Side-chain swaps in a minibinder against a pyridoxamine 5'-phosphate oxidase family protein

Target, a pyridoxamine 5'-phosphate oxidase family protein from Propionibacteriaceae: MAIPRDDFVRYVTDHPLGVVSTHDAERGPEAALLTLAPLPDGDVLFDTQVSSRKAHNLAADPRVALVIGTTEESSIQVEGTAAFPADAAEQRAWAAAYEARFPDSQAADAAFTIVRVHPHWLRHYIVGDTIHEGPVDWA

Starting minibinder, 82 residues: SEEDRRILRAIHARALAILVQDDDEGREQARTLAKELKALARQYDFEPLSRRIVEKAIGNLEDYANGAPADLPRLFSIFNLG

Computed backbone of the complex, before any changes:
């Protein structure tokens, strides 16, 4: 069974650096290190330039993987689905949520978009502990 | 611009090296770099987005120089250009 939602949200809050992996049909998998902001429902936000490879890859194929917590002691692997804001109001709302965590970011600038990742599978690895993995089952 | 990006990458690398020192020497280096960046911002014609990034970097460095903890996620969020 995957970790509880509140534990996941706390983990991302405490370990906001992660690797985002996206896929291009010709180039294959691509990865980048970024800062991640969790939402209370367990979704994860990141910003990226609208011109980035990440933005183009996810527009064509919304499947995304995350590795959260680049520490020697633990990490969480995420399989999820990415979404872009449906309109300007949603973009402002997601940018505001991201900026609440990272007030020095330029997430509201027109050069950026906010991507929202909905997790559906998690694996929590802790050095010296039992691995906890499985489908997300948050009600 | 490409030149702005090159300058921003160099600033990010220097700031990262300073923050990972996590000592009094690093805090003094942060103060020195912040002064250097203020001078650069007065003399170099950064594009508006790049200028805001430099201004946020100055604030991060000054906070660290003045005793704030090293905040590496904050630093990454300032320079998230990818």
């Amino acid at each position: 069974m995957a970790i509880p939602r509140d534990d996941f949200v706390r983990y991302v809050t405490d370990h906001p650096l992660g690797v985002v992996s996206t896929h291009d049909a010709e180039r294959g998998p691509e990865a980048a290190l970024l800062t991640l902001a969790p939402l209370p429902d367990g979704d994860v936000l990141f910003d990226t330039q609208v011109s980035s490879r990440k933005a183009h890859n996810l527009a064509a194929d919304p499947r995304v993987a995350l590795v959260i917590g680049t520490t020697e002691e633990s990490s969480i692997q995420v399989e999820g689905t990415a979404a872009f804001p449906a309109d300007a109001a949603e973009q402002r709302a997601w940018a505001a949520a991201y900026e609440a965590r990272f007030p020095d970011s330029q997430a509201a600038d027109a050069a950026f978009t906010i991507v929202r990742v909905h997790p559906h599978w998690l694996r929590h690895y802790i050095v010296g502990d039992t691995i906890h993995e499985g489908p997300v089952d948050w009600a | 611009s490409e030149e702005d990006r090159r300058i921003l990458r160099a600033i990010h690398a220097r700031a990262l090296a300073i923050l990972v020192q996590d000592d009094d020497e690093g805090r003094e280096q942060a103060r020195t770099l912040a002064k250097e960046l203020k001078a650069l911002a007065r003399q170099y014609d950064f594009e508006p987005l790049s200028r805001r990034i430099v201004e946020k970097a100055i604030g991060n460095l000054e906070d660290y120089a003045n005793g704030a903890p090293a905040d590496l996620p904050r630093l990454f969020s300032i320079f998230n250009l990818g």

The site combines a nonpolar patch (target Pro16, Leu17 and Leu33), a mixed acidic and aromatic stretch (target Phe102 to Phe112), and a polar cluster (target Asp47, Thr48, Gln49 and Lys54). The binder meets it with helices 3 and 4 and its C-terminal tail. All structures and changes in binding described here are computed, not measured. Each mutant is made from and compared with the baseline, the best design so far.

(1) The first mutant combines L49I, P73F and R74W. Binder Leu49 rests against target Gln106, Asp109 and Phe112, Pro73 meets target Pro16, and Arg74 forms a salt bridge with target Asp104. Predicted affinity falls sharply. No reliable bound arrangement emerges, so the lost charge pair and added aromatic bulk are only possible causes.

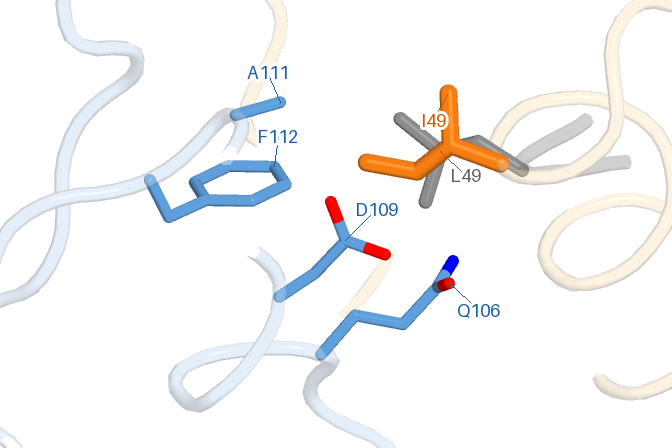
L49I beside target Gln106, Asp109, Ala111 and Phe112, with the old side chain gray, the new one orange and target residues blue. The close-ups each come from a single predicted structure, whose polar contacts are dashed; the discussion ignores those that don't recur across predictions.

(2) R74E and F76Y alter the arginine paired with target Asp104 and the phenylalanine lying on target Leu17 and Leu33. The calculation disfavors the pair. Tyr76 keeps those contacts, reaches target Thr35 and hydrogen-bonds to the target Leu33 backbone. Binder Glu74 and Asp71 both form salt bridges with target Arg101, but Glu74 also sits near target Asp104, where repulsion may outweigh the gains.

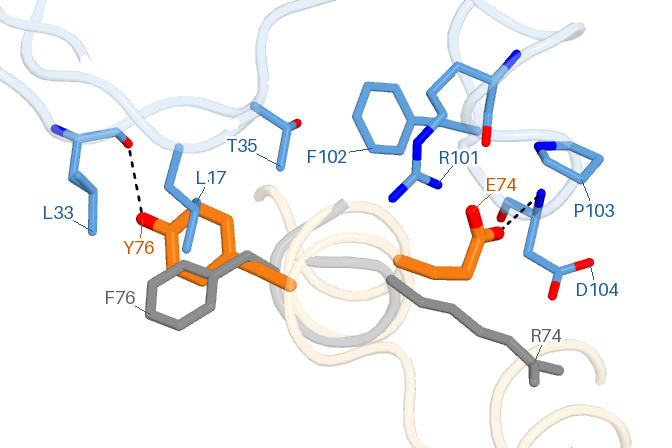
F76Y and R74E with target Leu17, Leu33, Thr35, Arg101 and Asp104.

(3) K56R replaces a lysine salt-bridged to target Asp104, and P73L replaces the proline against target Pro16. Predicted affinity falls. Leu73 extends to target Leu17, while Arg56 hydrogen-bonds to the target Ser105 backbone but lacks the salt bridge. That loss may matter, although neither swap is tested alone.

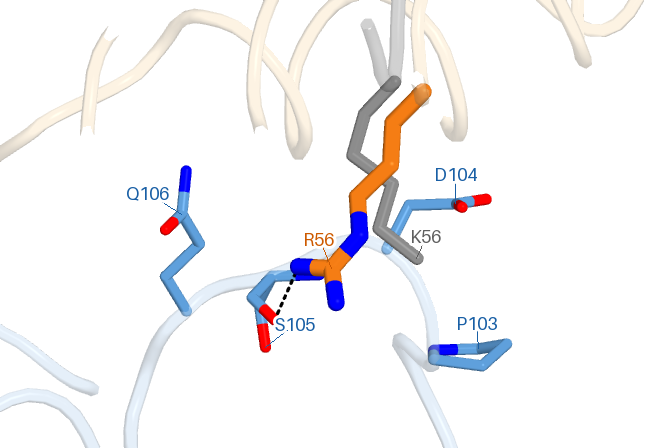
K56R beside target Pro103, Asp104, Ser105 and Gln106.

(4) G82N adds a side chain to the terminal glycine, whose backbone hydrogen-bonds to target Thr48 and Lys54. This mutant is disfavored by the calculation. Asn82 bonds to target Leu33, Thr48 and Gln49 and touches Leu34, but the link to target Lys54 disappears. The new contacts seemingly fail to make up for it.

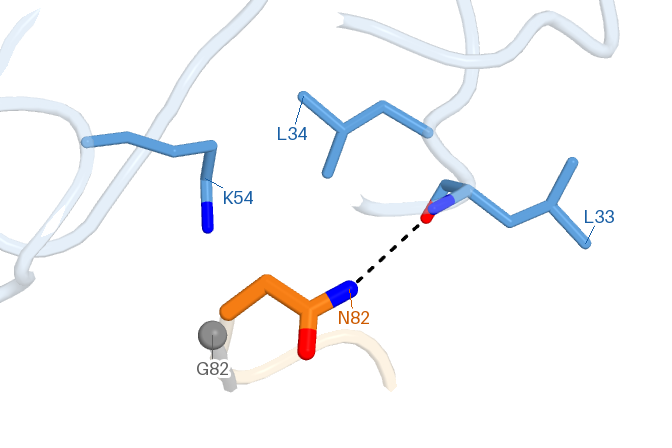
G82N with target Leu33, Leu34 and Lys54.

(5) L49A, K56A and I78H change the leucine against target Gln106, Asp109 and Phe112, and two residues touching target Asp104. Predicted affinity drops steeply, and the binder cannot be placed with confidence. The alanines remove nonpolar surface and a positive charge, a plausible cost that cannot be separated from the effect of histidine.

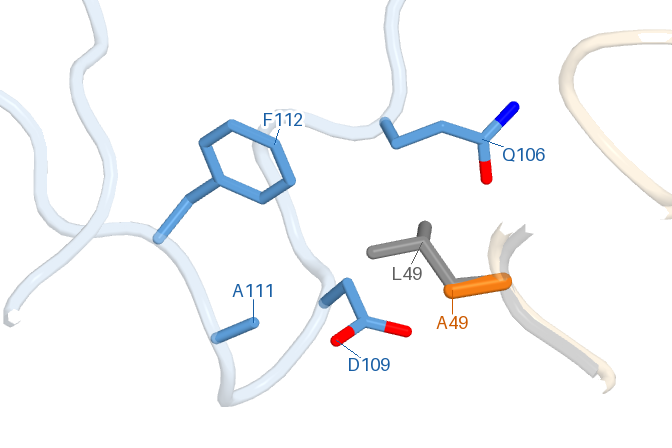
L49A laid onto the baseline pose, with target Gln106, Asp109, Ala111 and Phe112.

(6) The next swaps are F76K, L81M and G82I. Binder Phe76 covers target Leu17 and Leu33, while the backbone of the last two residues bonds to target Thr48, Gln49 and Lys54. The calculation disfavors this mutant. Lys76 still lies on both leucines, but Met81 and Ile82 lose the tail bonds, and binder Lys56 loses its salt bridge. These losses probably outweigh the contacts gained elsewhere.

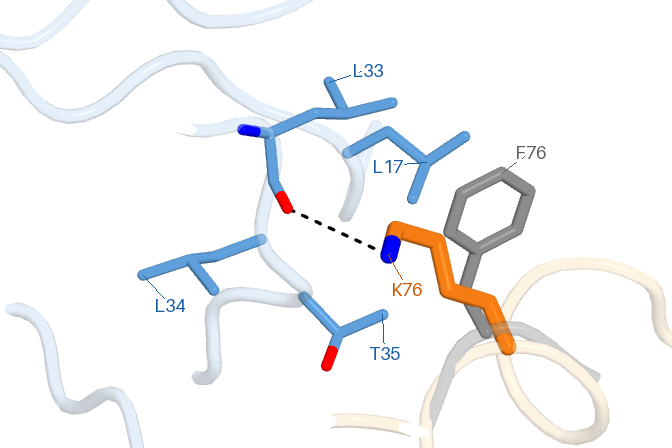
F76K with target Leu17, Leu33, Leu34 and Thr35.

(7) N80P and G82N replace the asparagine hydrogen-bonded to target Asp47 and the glycine bonded to target Thr48 and Lys54. Predicted affinity rises, and both swaps enter the baseline. Pro80 rests against target Phe112, and Asn82 bonds to the target Leu33 backbone while retaining target Lys54. Since G82N alone is disfavored, proline makes the difference here, perhaps by stiffening the tail and adding a nonpolar contact. Whether it needs Asn82 is untested.

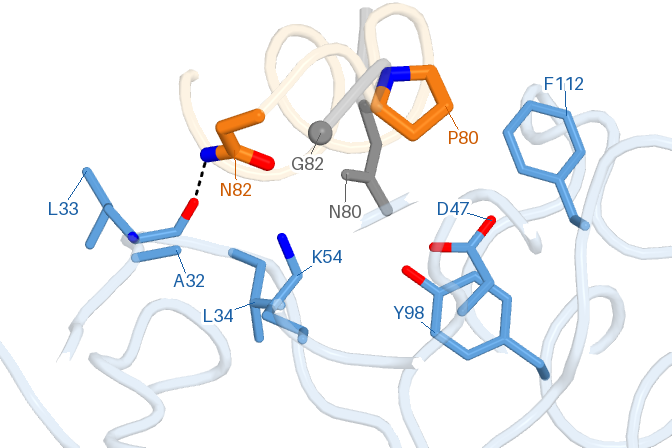
N80P and G82N with target Leu33, Asp47, Lys54 and Phe112.

(8) L49N, R52H and N82Y come together. Binder Leu49 contacts target Gln106, Asp109 and Phe112, Arg52 bonds to target Gln106, and Asn82 bonds to target Leu33 and Lys54. The mutant is strongly disfavored by the calculation. With no dependable model of the complex, the cause is uncertain, though a polar amide at 49 would be expected to suit target Phe112 poorly.

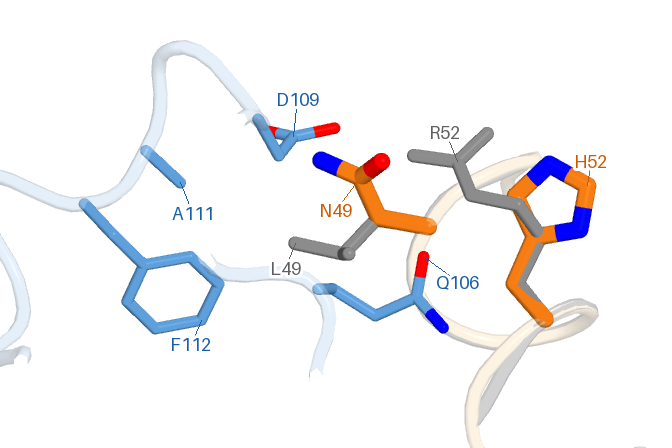
L49N and R52H laid onto the baseline pose, with target Gln106, Asp109, Ala111 and Phe112.

(9) L8A shortens a helix 1 leucine that has no persistent target contact. Predicted affinity falls a long way, and the binder's placement becomes uncertain. Leu8 may support the helical bundle that holds the interface in shape.

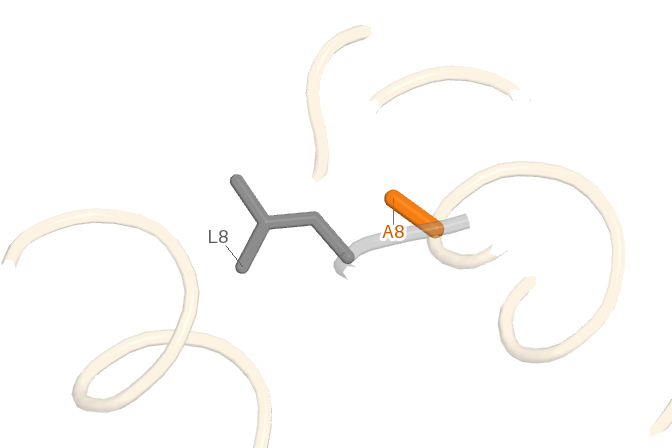
L8A, with no target residue near enough to draw.

(10) K56G and S77L replace the lysine paired with target Asp104 and the serine against target Phe102. The calculation heavily disfavors them and yields no trustworthy pose. Glycine removes a charge and may loosen helix 3, while leucine may crowd a space that fits serine. Either could be responsible.

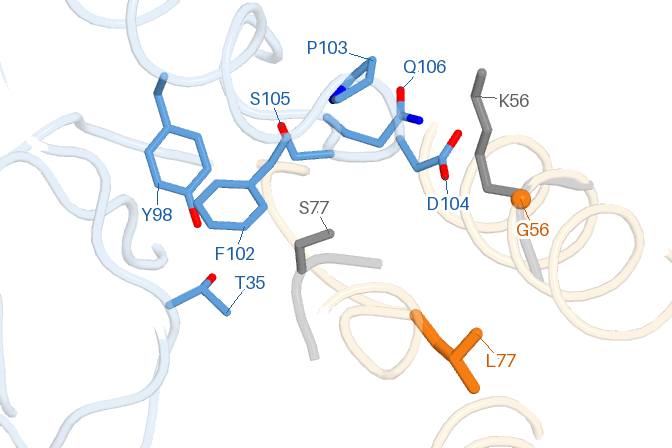
S77L and K56G laid onto the baseline pose, with target Thr35, Tyr98, Phe102 and Asp104.

(11) I53M changes a helix 3 residue that only grazes target Gln106. The swap is favored by the calculation and carried forward. Met53 itself just brushes target Gln106 and Phe112, but binder Leu49 gains a backbone hydrogen bond to target Gln106, and binder Arg74 settles against target Asp104. The flexible, unbranched side chain may let the interface seat more closely.

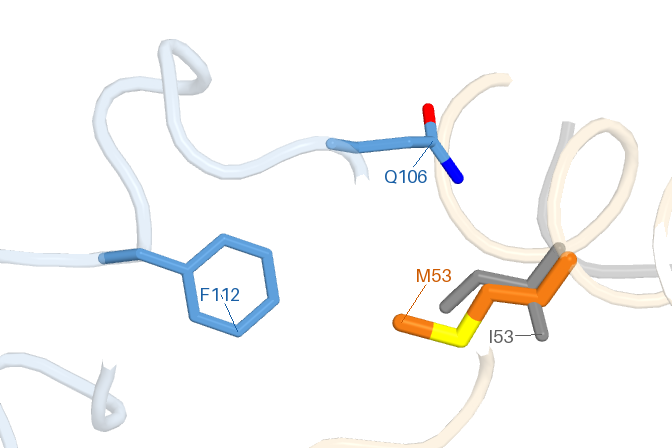
I53M beside target Gln106 and Phe112.

(12) G26A adds a methyl group in helix 2, away from the target. Predicted affinity is essentially unchanged, and the baseline keeps glycine. Ala26 makes no lasting target contact either.

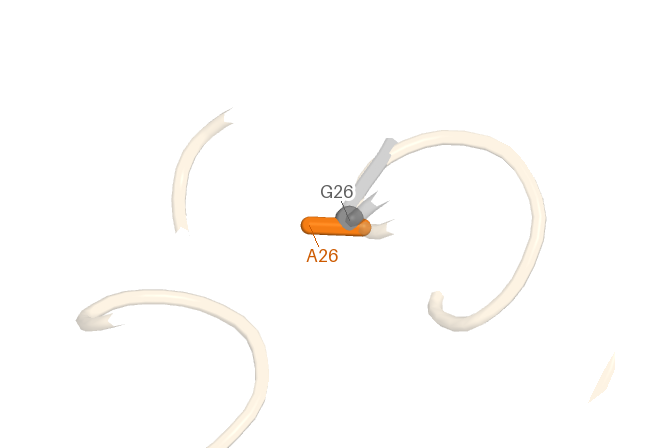
G26A, with no target residue within drawing range.

(13) A10G and H12F in helix 1 accompany A41L in helix 2, all at positions lacking steady target contacts. Predicted affinity rises, and this mutant becomes the baseline. The new residues also stay off the target, although binder Met53 now rests against target Phe112. Improved packing within the binder is conceivable, but the contacts neither establish a cause nor single out a swap.

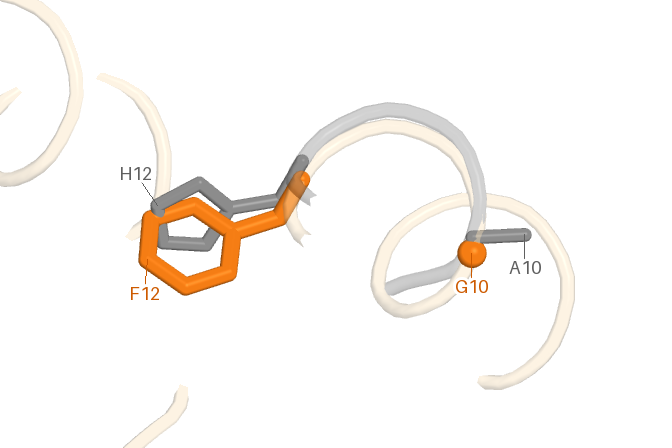
A10G and H12F, with no target residue close enough to show.

(14) The mutant carries R52K, F76Y and P80G. Binder Arg52 bonds to target Gln106, Phe76 covers target Leu17 and Leu33, and Pro80 meets target Asp47 and Phe112. It is disfavored by the calculation. Tyr76 keeps both leucines, but Lys52 loses the hydrogen bond, and Gly80 trades proline's packing for a backbone bond to target Gln49. Binder Leu49 also leaves target Phe112, suggesting a looser fit around that ring.

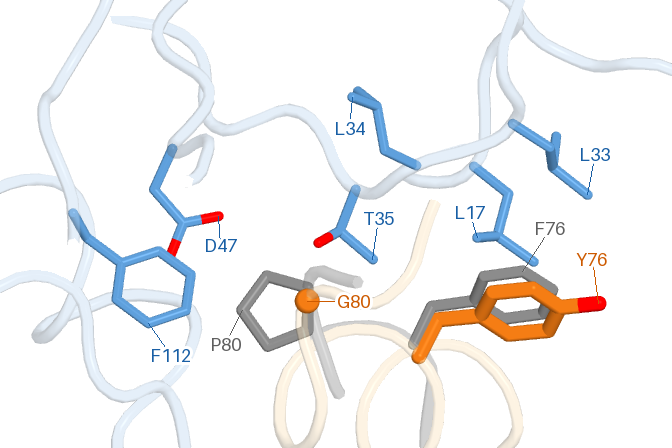
F76Y and P80G with target Leu17, Leu33, Asp47 and Phe112.

(15) R74H replaces the arginine that lies against target Asp104 and forms a salt bridge with it. A large fall in predicted affinity follows. His74 still touches the aspartate but offers a hydrogen bond in place of the bridge, and binder Asn82 loses its bond to target Leu33. Arginine's reach and charge probably both help. Charge alone does not explain the size of the fall, since the glutamate-bearing mutant 2 loses less against its own baseline.

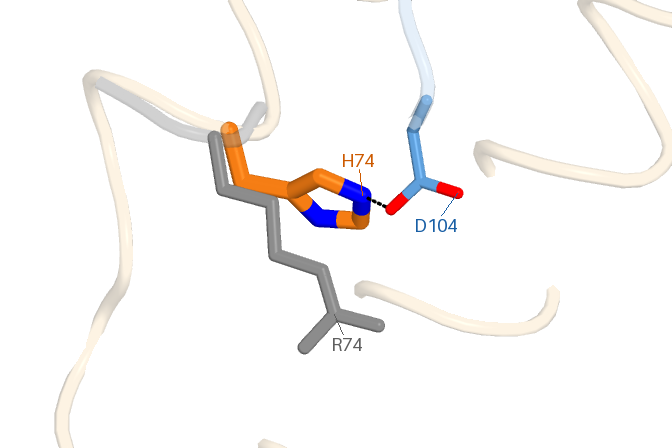
R74H beside target Asp104.

(16) R5V, L81A and N82R change an arginine away from the interface, a leucine now only skimming target Gln49, and the asparagine bonded to target Leu33 and Lys54. Predicted affinity falls. Val5 stays off the target, and Ala81 makes only faint contacts. Arg82 keeps target Lys54 but exchanges Leu33 for Gln49, and binder Pro80 leaves target Asp47, so a shifted tail may be the cause.

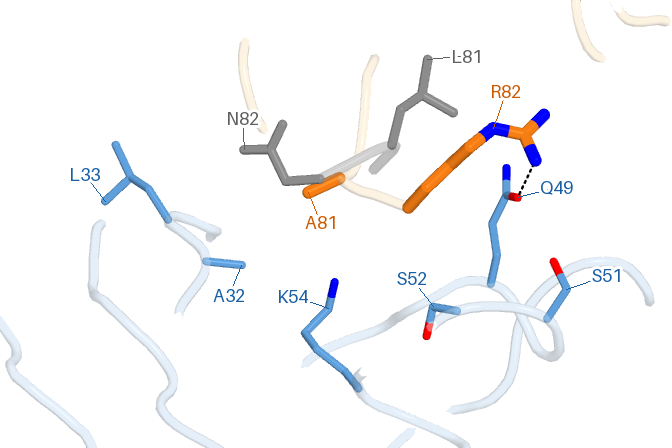
N82R and L81A with target Leu33, Gln49 and Lys54.

The best design is mutant 13, which carries A10G, H12F, A41L, I53M, N80P and G82N. Its predicted affinity is far above that of the start, and its interface is modelled with confidence.

Final sequence: SEEDRRILRGIFARALAILVQDDDEGREQARTLAKELKALLRQYDFEPLSRRMVEKAIGNLEDYANGAPADLPRLFSIFPLN

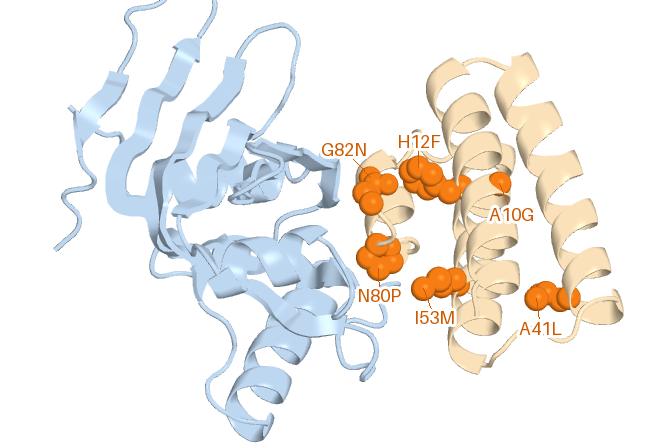
The final complex, with the target pale blue, the binder pale orange and side chains that differ from the start as orange spheres.

Against this target, the predictions favor long, positively charged side chains around target Asp104, supplied by binder Lys56 and Arg74, with the clearest evidence for Arg74. They favor nonpolar binder Leu49, Met53 and Pro80 around target Phe112, and a proline-containing tail that keeps its backbone bond to target Lys54. The best design also retains Arg52 for hydrogen bonding to target Gln106, nonpolar Pro73 and Phe76 on the target's nonpolar patch, and small Ser77 against target Phe102, although these positions are varied only in combination. The predictions disfavor mutants that give up a salt bridge to target Asp104, place an acid beside it or detach the tail. They also disfavor trimming binder Leu8, even though it lies outside the interface.